User: How does an antibody grip a surface where greasy helical side chains lie among charged groups and exposed backbone? The target is a HAD family hydrolase, and the binder is an Fv.

Target sequence: MAILISFDIDGTLEVGDPPGVLTLDMMRSAQDKGCWIGSCSDRTLSGQRDLWEHHDIRVDFVAAKPMLREIMSRFKADGYYHIGDREDLDKRYALDAGFEFLWPHEAILMPWFLSDDNPERP

Starting design: VH: QVQLVQSGAEVKKPGSSVKVSCKASGGSFSRSIFSWVRQAPGQGLEYLGEVVPLKDVTNYNKKFKGRVTITADKSTSTAYMELSSLRSEDTAVYYCARSIVVGINPLDPFPYWGQGTMVTVSS VL: DVVMTQSPLSLPVTLGQPASISCRSSQSLLTGRGNSDLNWFQQRPGQSPRRLIYKGSNRASGVPDRFSGSGSGTDFTLKISRVEAEDVGVYYCMQNLSHPPTFGQGTKLEIK

This is the structural model for those sequences.
């Protein structure tokens, strides 16, 4: 089953400002499990692409948060998730677009972020 | 098989603090969400906040932010809620609740509850 | 905070008869997926709350099929098709769309 995961950056990922609890290894782990991954952030699109190039992560998309419905239409998946730290932005845009919404502290529990050899390791 | 056993009833004076424990068994302690909900006598339910032990991440109800501290001790499989600057309005039964991730939806609200801890605040 | 309003607050019911509890939210709980993040809990006398229904109409594991949830947006209903003695207690709705989760004031179900 294909899952699509959209990440906010600031307050959500370890590389954000402020940093969040989700790690780049978690993104890589989800991608290794066959998930579509990308970012939907208030950062500019070029800023998001530069970040991913700098950290050597090949994402499937970058977008602004209001564009989540367009992301859904571009990818065929069985589940669509947006992870972010703002109720008035991340949660609202996600739910309006038909995405499931996860807070970063919820998202770290998702099975697609687990290491194959130790489910207790993030 | 999932069980949550809370510490015993407490009587406190205004201005003091209380720390309630919630000992968990069954499932993975660290890969759980522990939430705290209270119920004043004859009243409804009120959410205080939660903790995810895996990374010690918390989320608080703004109403209680600054007075409530929620923690988890992985070595004893025990979650804690501490409420400071107690007032008579804080007299309530305090419940811990636990969510364990099953499938893809960790937002499944509160399938498991502790027995409750009565906290009475009186002079 | 989202305000959840239940009616009635007291519900005397004859054994074997249906019961219906209404819950209204101060803002829409509808998501873009067409579901609503409205949940129902039962608290029997002297016991902790027990989850009955999640996301409007989904029965939790182990909940008898005489319990059903319906409604969308701001108006929701919990129905018990045939009330049994064990159903005595207080019923709470809860929204989980807007943080913090908030509960209705409760509906006390009693046997006449």
């Amino acid at each position: 089953m294909a899952i699509l995961i959209s990440f906010d950056i600031d307050g959500t990922l370890e590389v954000g400002d402020p940093p969040g609890v989700l790690t780049l290894d978690m993104m890589r782990s989800a991608q290794d499990k066959g998930c579509w991954i990308g970012s939907c952030s208030d950062r500019t699109l070029s800023g998001q692409r530069d970040l991913w190039e700098h950290h050597d992560i090949r994402v499937d998309f970058v977008a602004a948060k209001p564009m989540l419905r367009e992301i859904m239409s571009r990818f065929k998946a069985d589940g669509y998730y947006h992870i972010g730290d703002r109720e008035d932005l991340d949660k609202r845009y996600a739910l309006d677009a038909g995405f499931e919404f996860l807070w970063p502290h919820e998202a770290i529990l998702m099975p697609w972020f687990l290491s194959d050899d130790n489910p207790e390791r993030p | 098989q999932v069980q949550l056993v809370q510490s015993g009833a407490e009587v406190k004076k205004p201005g003091s603090s209380v720390k309630v424990s919630c000992k968990a068994s069954g499932g993975s302690f660290s890969r759980s969400i522990f939430s705290w909900v209270r119920q004043a006598p004859g009243q409804g339910l009120e959410y205080l906040g939660e903790v995810v032990p895996l990374k010690d991440v918390t989320n608080y109800n703004k109403k209680f932010k600054g007075r409530v501290t929620i923690t988890a001790d992985k070595s004893t499989s025990t979650a804690y809620m501490e409420l400071s600057s107690l007032r008579s309005e804080d007299t309530a039964v305090y419940y811990c609740a636990r969510s364990i991730v099953v499938g893809i939806n960790p937002l499944d609200p509160f399938p498991y509850w502790g027995q409750g801890t009565m906290v009475t605040v009186s002079s | 905070d989202v305000v959840m309003t239940q009616s009635p607050l007291s519900l005397p019911v004859t054994l074997g008869q249906p019961a219906s509890i209404s819950c209204r939210s101060s803002q829409s709980l509808l998501t873009g997926r067409g579901n609503s993040d409205l949940n129902w809990f039962q608290q029997r006398p002297g016991q902790s709350p027990r989850r009955l229904i999640y996301k409007g109409s989904n029965r939790a594991s182990g909940v008898p099929d005489r319990f059903s949830g319906s409604g969308s947006g701001t108006d929701f209903t919990l129905k018990i098709s045939r009330v049994e003695a064990e159903d005595v207690g207080v019923y709470y709705c809860m929204q989980n769309l807007s943080h913090p989760p908030t509960f209705g004031q409760g509906t006390k179900l009693e046997i006449k």

Advisor: It has to cover the nonpolar parts while giving polar groups partners to replace the water they lose. All structures and outcomes here are computed predictions, not laboratory measurements. H: and L: mark the binder's heavy and light chains, each numbered sequentially, and unprefixed residues are the target's.

User: What happens with asparagine in place of H:Arg31?

Advisor: This CDR-H1 arginine hydrogen-bonds to the backbone of target Ile108 and Leu109 and rests against Leu109 and Leu114. The swap is a predicted loss, so the starting design stays. The variant has no reliably modelled pose, leaving no new contacts to explain the result.

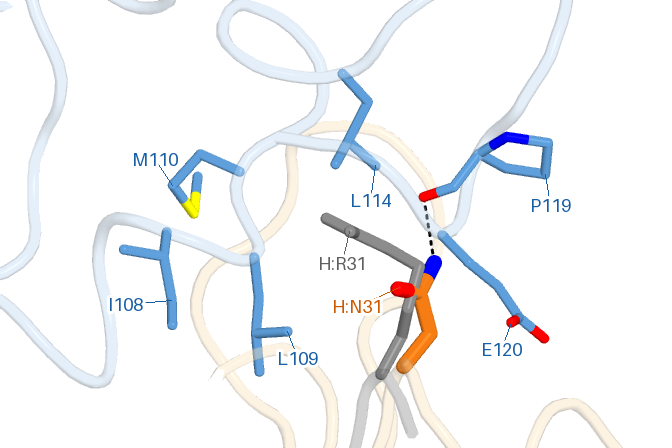
Asparagine (orange) in place of H:Arg31 (gray), with target residues in blue, including Ile108, Leu109 and Leu114. Each close-up shows one of several predicted models, with close polar atoms joined by dashes; only those that persist from model to model count as bonds in the text.

User: And tryptophan in place of L:Leu97?

Advisor: The leucine, in CDR-L3, lies against Lys91 and Leu95, and its backbone hydrogen-bonds to Lys91. This round brings a large predicted gain and becomes the best design so far. Tryptophan keeps those contacts and reaches Glu87, probably because its broad ring covers more of the patch. Elsewhere, L:Arg33 gains a hydrogen bond to Tyr81, while H:Arg31 loses its bond to Ile108, H:Asn59 leaves His105, and L:His99 loses a backbone bond to Glu87.

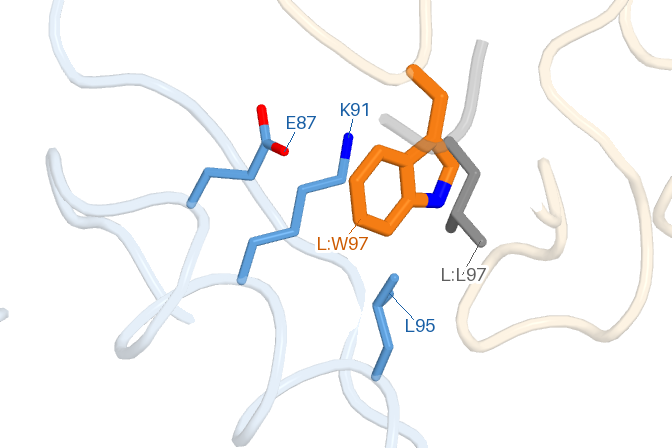
Tryptophan in place of L:Leu97, with target Glu87, Lys91 and Leu95.

User: What about arginine in place of H:Val57?

Advisor: This CDR-H2 valine sits against Val21 and His105. The swap is predicted to be strongly deleterious, so valine stays. Arginine touches the same residues, so the contacts alone do not explain it. A long, charged side chain may be costly where a compact, nonpolar one fits.

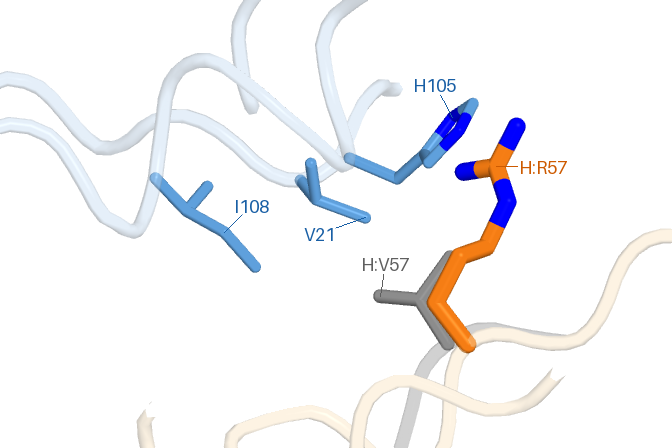
Arginine in place of H:Val57, with target Val21, His105 and Ile108.

User: How does tyrosine in place of H:Ser30 fare?

Advisor: In the best design so far, this CDR-H1 serine only grazes Leu109 and Glu120. The prediction is neutral, and serine remains. Tyrosine merely brushes Leu109, suggesting that its ring finds little to hold.

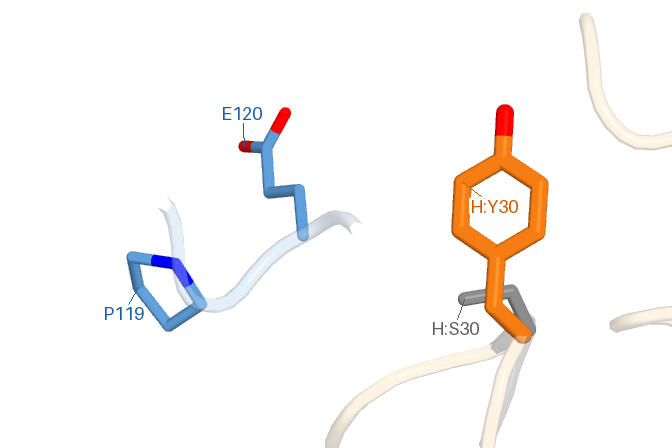
Tyrosine in place of H:Ser30, with target Pro119 and Glu120.

User: And lysine in place of L:His99?

Advisor: The histidine, in CDR-L3, makes only glancing contact with Glu87. Lysine is predicted to be beneficial and is carried forward. It lies against Trp103, with no modelled salt bridge. The likely advantage is a flexible chain that can reach an aromatic surface.

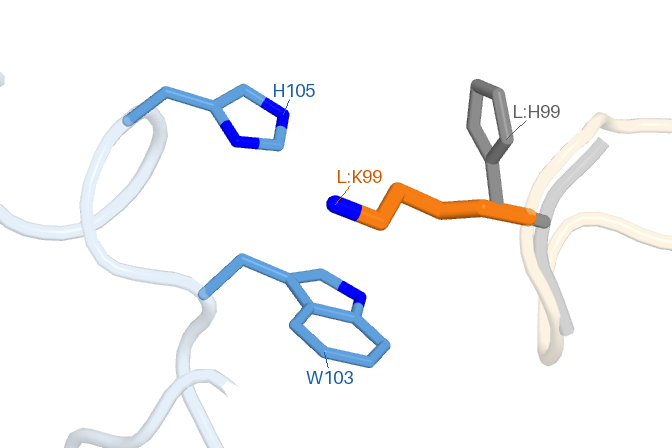
Lysine in place of L:His99, with target Trp103 and His105.

User: What about tyrosine in place of H:Ser30 together with threonine in place of H:Ile33?

Advisor: In CDR-H1, the serine now touches Pro122, and the isoleucine leans on Leu109. The pair gives a predicted loss and is dropped. Tyrosine meets Glu120 and hydrogen-bonds to Arg121, but threonine scarcely reaches Leu109. H:Val52 also loses His105 and Ile108, and H:Val101 loses Met110. Since tyrosine alone is neutral in an earlier round, poorer cover of Leu109 is a plausible cause, though threonine is not tested separately.

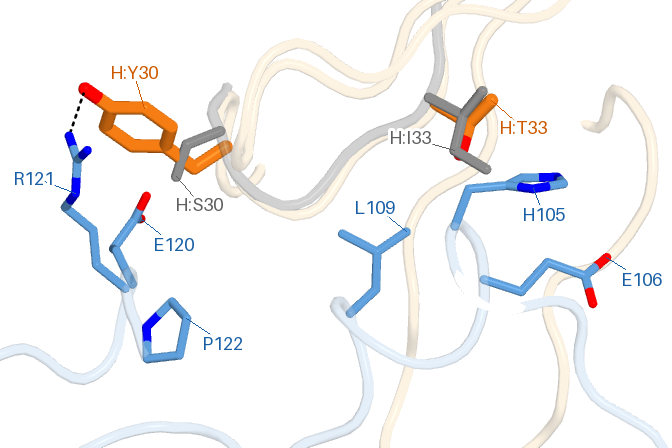
Tyrosine in place of H:Ser30 and threonine in place of H:Ile33, with target Leu109, Glu120, Arg121 and Pro122.

User: What does valine in place of H:Leu54 do?

Advisor: This CDR-H2 leucine contacts Leu109. The swap is predicted to be neutral and is not kept. Valine touches Ile108 instead, and H:Val101 loses Met110. One nonpolar contact on the helix seems roughly to replace another.

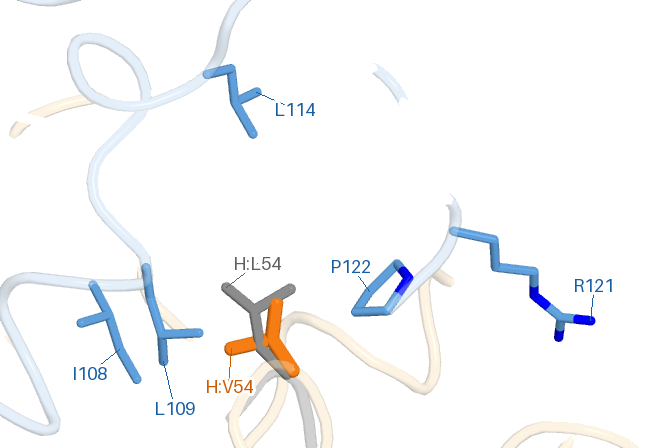
Valine in place of H:Leu54, with target Ile108 and Leu109.

User: And tryptophan in place of H:Arg31?

Advisor: Here the arginine hydrogen-bonds to the Leu109 backbone and touches Leu114. The result is a predicted loss, so arginine stays. Tryptophan covers Leu109 and Leu114 without a hydrogen bond, and that missing polar contact may matter. H:Leu107 gains contact with Leu109, but H:Glu50 ends up near the like-charged Glu106, another possible cost.

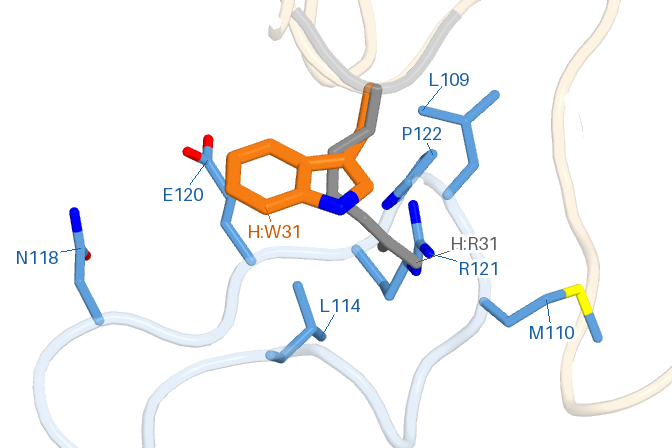
Tryptophan in place of H:Arg31, with target Leu109, Met110 and Leu114.

User: How about tyrosine in place of H:Arg31, plus histidine in place of H:Glu50?

Advisor: The arginine holds Leu109 and Leu114 as before, while the CDR-H2 glutamate hydrogen-bonds to His105. Together the swaps are predicted to be neutral, and neither is kept. Tyrosine contacts Leu109, Leu114, Glu120 and Pro122 and hydrogen-bonds to Asn118, while histidine touches His105 without the old bond. Neighbouring contacts also shift. Gains and losses may cancel, but the two effects cannot be separated.

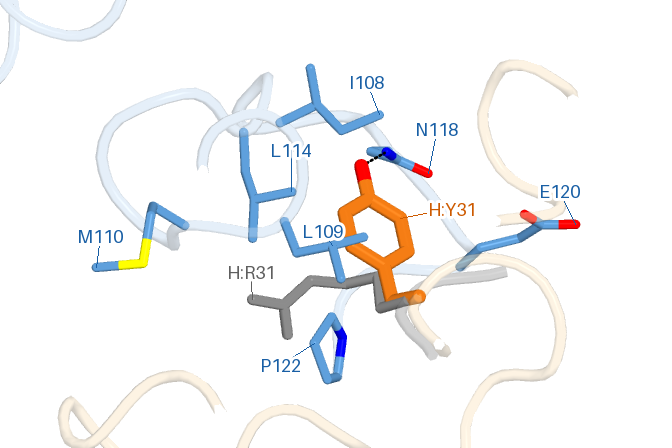
Tyrosine in place of H:Arg31, with target Leu109, Leu114, Asn118, Glu120 and Pro122.

User: What comes of tryptophan in place of H:Ile104 with threonine in place of H:Pro106?

Advisor: Both sit in CDR-H3. The isoleucine touches Met1 and Trp112, with a backbone hydrogen bond to Tyr81, and the proline skims Glu100 and Leu102. This is a predicted gain, and both swaps join the best design so far.

Tryptophan lies against Lys33, Pro111 and Trp112, and its backbone bonds to Trp112. Threonine only grazes Met110. New hydrogen bonds link H:Arg31 to the Met110 backbone and H:Asn105 to Tyr81, while H:Val52 loses Ile108. The larger ring may fit better, or removing proline may let the loop settle, so the credit belongs to the pair.

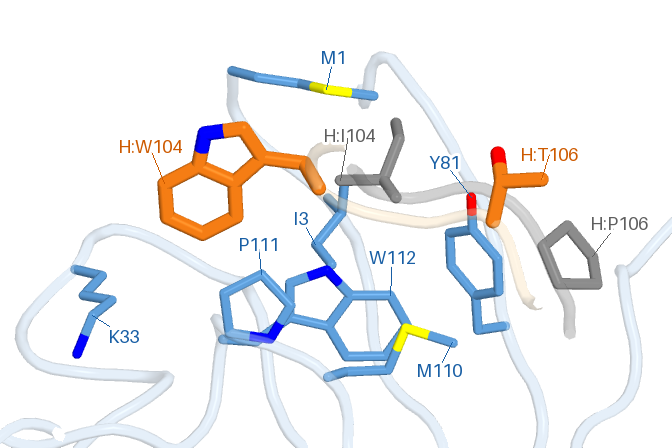
Tryptophan in place of H:Ile104 and threonine in place of H:Pro106, with target Lys33, Tyr81, Met110, Pro111 and Trp112.

User: And serine in place of L:Gly32?

Advisor: This CDR-L1 glycine lightly brushes Leu95, Gly98, Phe99 and Glu100. The predicted effect is neutral, so glycine remains. Serine touches Gly98 and hydrogen-bonds to the Phe99 backbone, and H:Ser30 gains a bond to Glu120. These bonds may only repay the cost of displacing water.

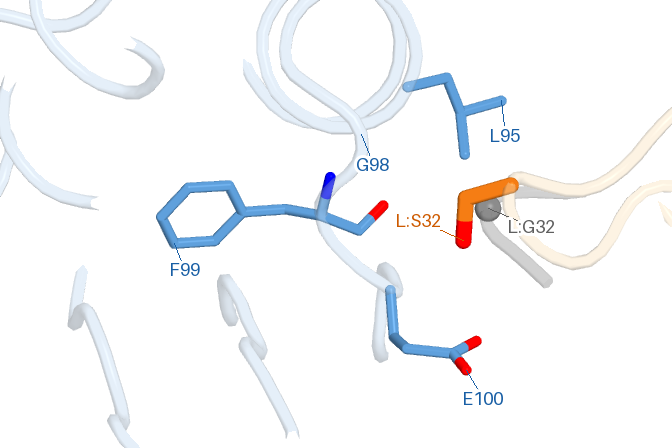
Serine in place of L:Gly32, with target Leu95, Gly98, Phe99 and Glu100.

User: What about threonine in place of H:Asn105 and asparagine in place of L:Arg33?

Advisor: H:Asn105 hydrogen-bonds to Tyr81 and touches Trp112, while L:Arg33, in CDR-L1, forms a salt bridge with Glu100. The round is neutral in the predictions, and the pair is set aside. Threonine contacts Met1, Tyr81 and Trp112, and the new asparagine hydrogen-bonds to Glu100. Each keeps its partners through different chemistry, which may explain the even result.

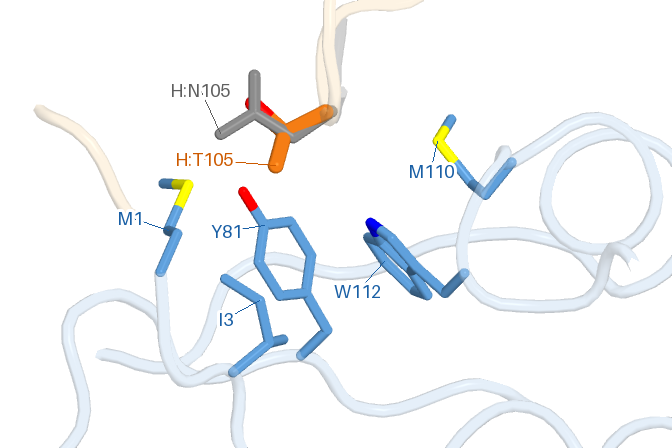
Threonine in place of H:Asn105, with target Met1, Tyr81 and Trp112.

User: And asparagine in place of L:Arg33 alone?

Advisor: The arginine lies against Glu100 and pairs with its charge. This swap is also predicted to be neutral, and arginine stays. Asparagine still touches Glu100 and hydrogen-bonds to it, suggesting that an uncharged polar partner suffices.

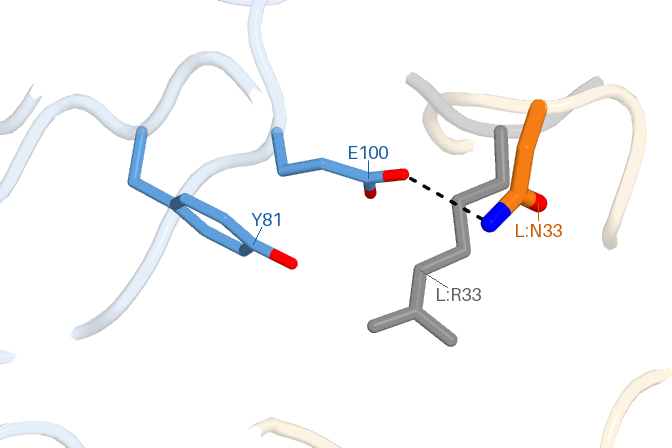
Asparagine in place of L:Arg33, with target Tyr81 and Glu100.

User: How does glutamine in place of H:Glu50 fare?

Advisor: The glutamate hydrogen-bonds to His105. Neither gain nor loss is predicted, so glutamate remains. Glutamine preserves the bond, although H:Trp104 loses contact with Lys33. The negative charge appears dispensable.

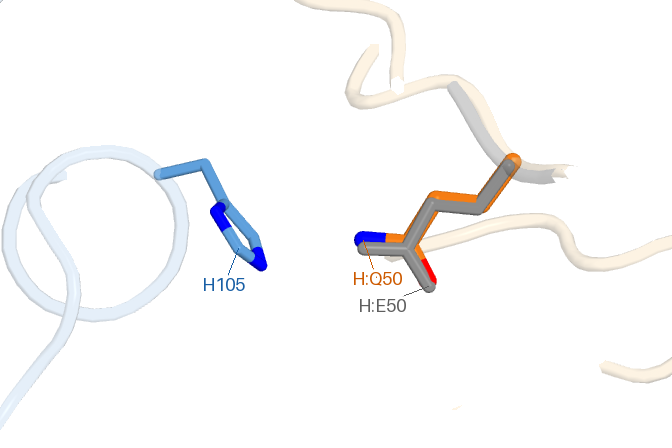
Glutamine in place of H:Glu50, with target His105.

User: Which design ranks highest overall?

Advisor: The one carrying L:Trp97, L:Lys99, H:Trp104 and H:Thr106. It shows a large predicted gain over the start, with a confidently modelled interface.

Final design: VH: QVQLVQSGAEVKKPGSSVKVSCKASGGSFSRSIFSWVRQAPGQGLEYLGEVVPLKDVTNYNKKFKGRVTITADKSTSTAYMELSSLRSEDTAVYYCARSIVVGWNTLDPFPYWGQGTMVTVSS VL: DVVMTQSPLSLPVTLGQPASISCRSSQSLLTGRGNSDLNWFQQRPGQSPRRLIYKGSNRASGVPDRFSGSGSGTDFTLKISRVEAEDVGVYYCMQNWSKPPTFGQGTKLEIK

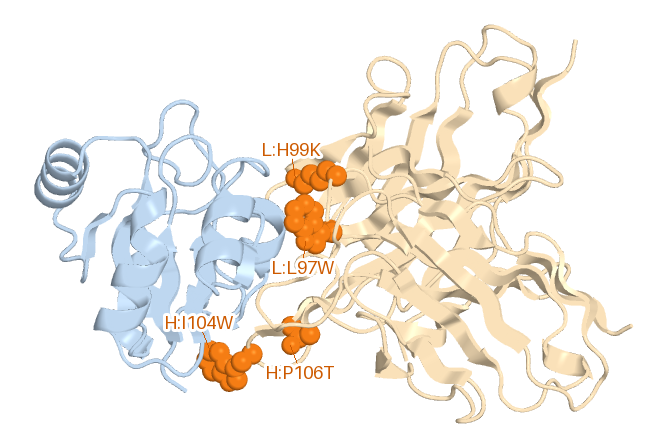
The whole final complex, with the target pale blue, the binder pale orange and side chains that differ from the start as orange spheres.

User: So what does this target want from a binder?

Advisor: The predictions favor a broad aromatic side chain at L:97, against Glu87, Lys91 and Leu95, and lysine at L:99, beside Trp103. They also favor H:Trp104 against Pro111 and Trp112, in combination with H:Thr106.

Along the target's stretch from His105 to Met110, the modelled interface rests on nonpolar side chains at H:33, H:52, H:54, H:57 and H:101, with H:Arg31 bonding to the backbone. His105 and Glu100 take hydrogen-bonding partners at H:50 and L:33, and neither partner appears to need a charge.

The predictions argue most strongly against arginine at H:57. They also disfavor asparagine or tryptophan at H:31, and threonine at H:33 paired with tyrosine at H:30. Extra bulk at H:30 or an extra hydrogen bond from L:32 brings no predicted gain on its own.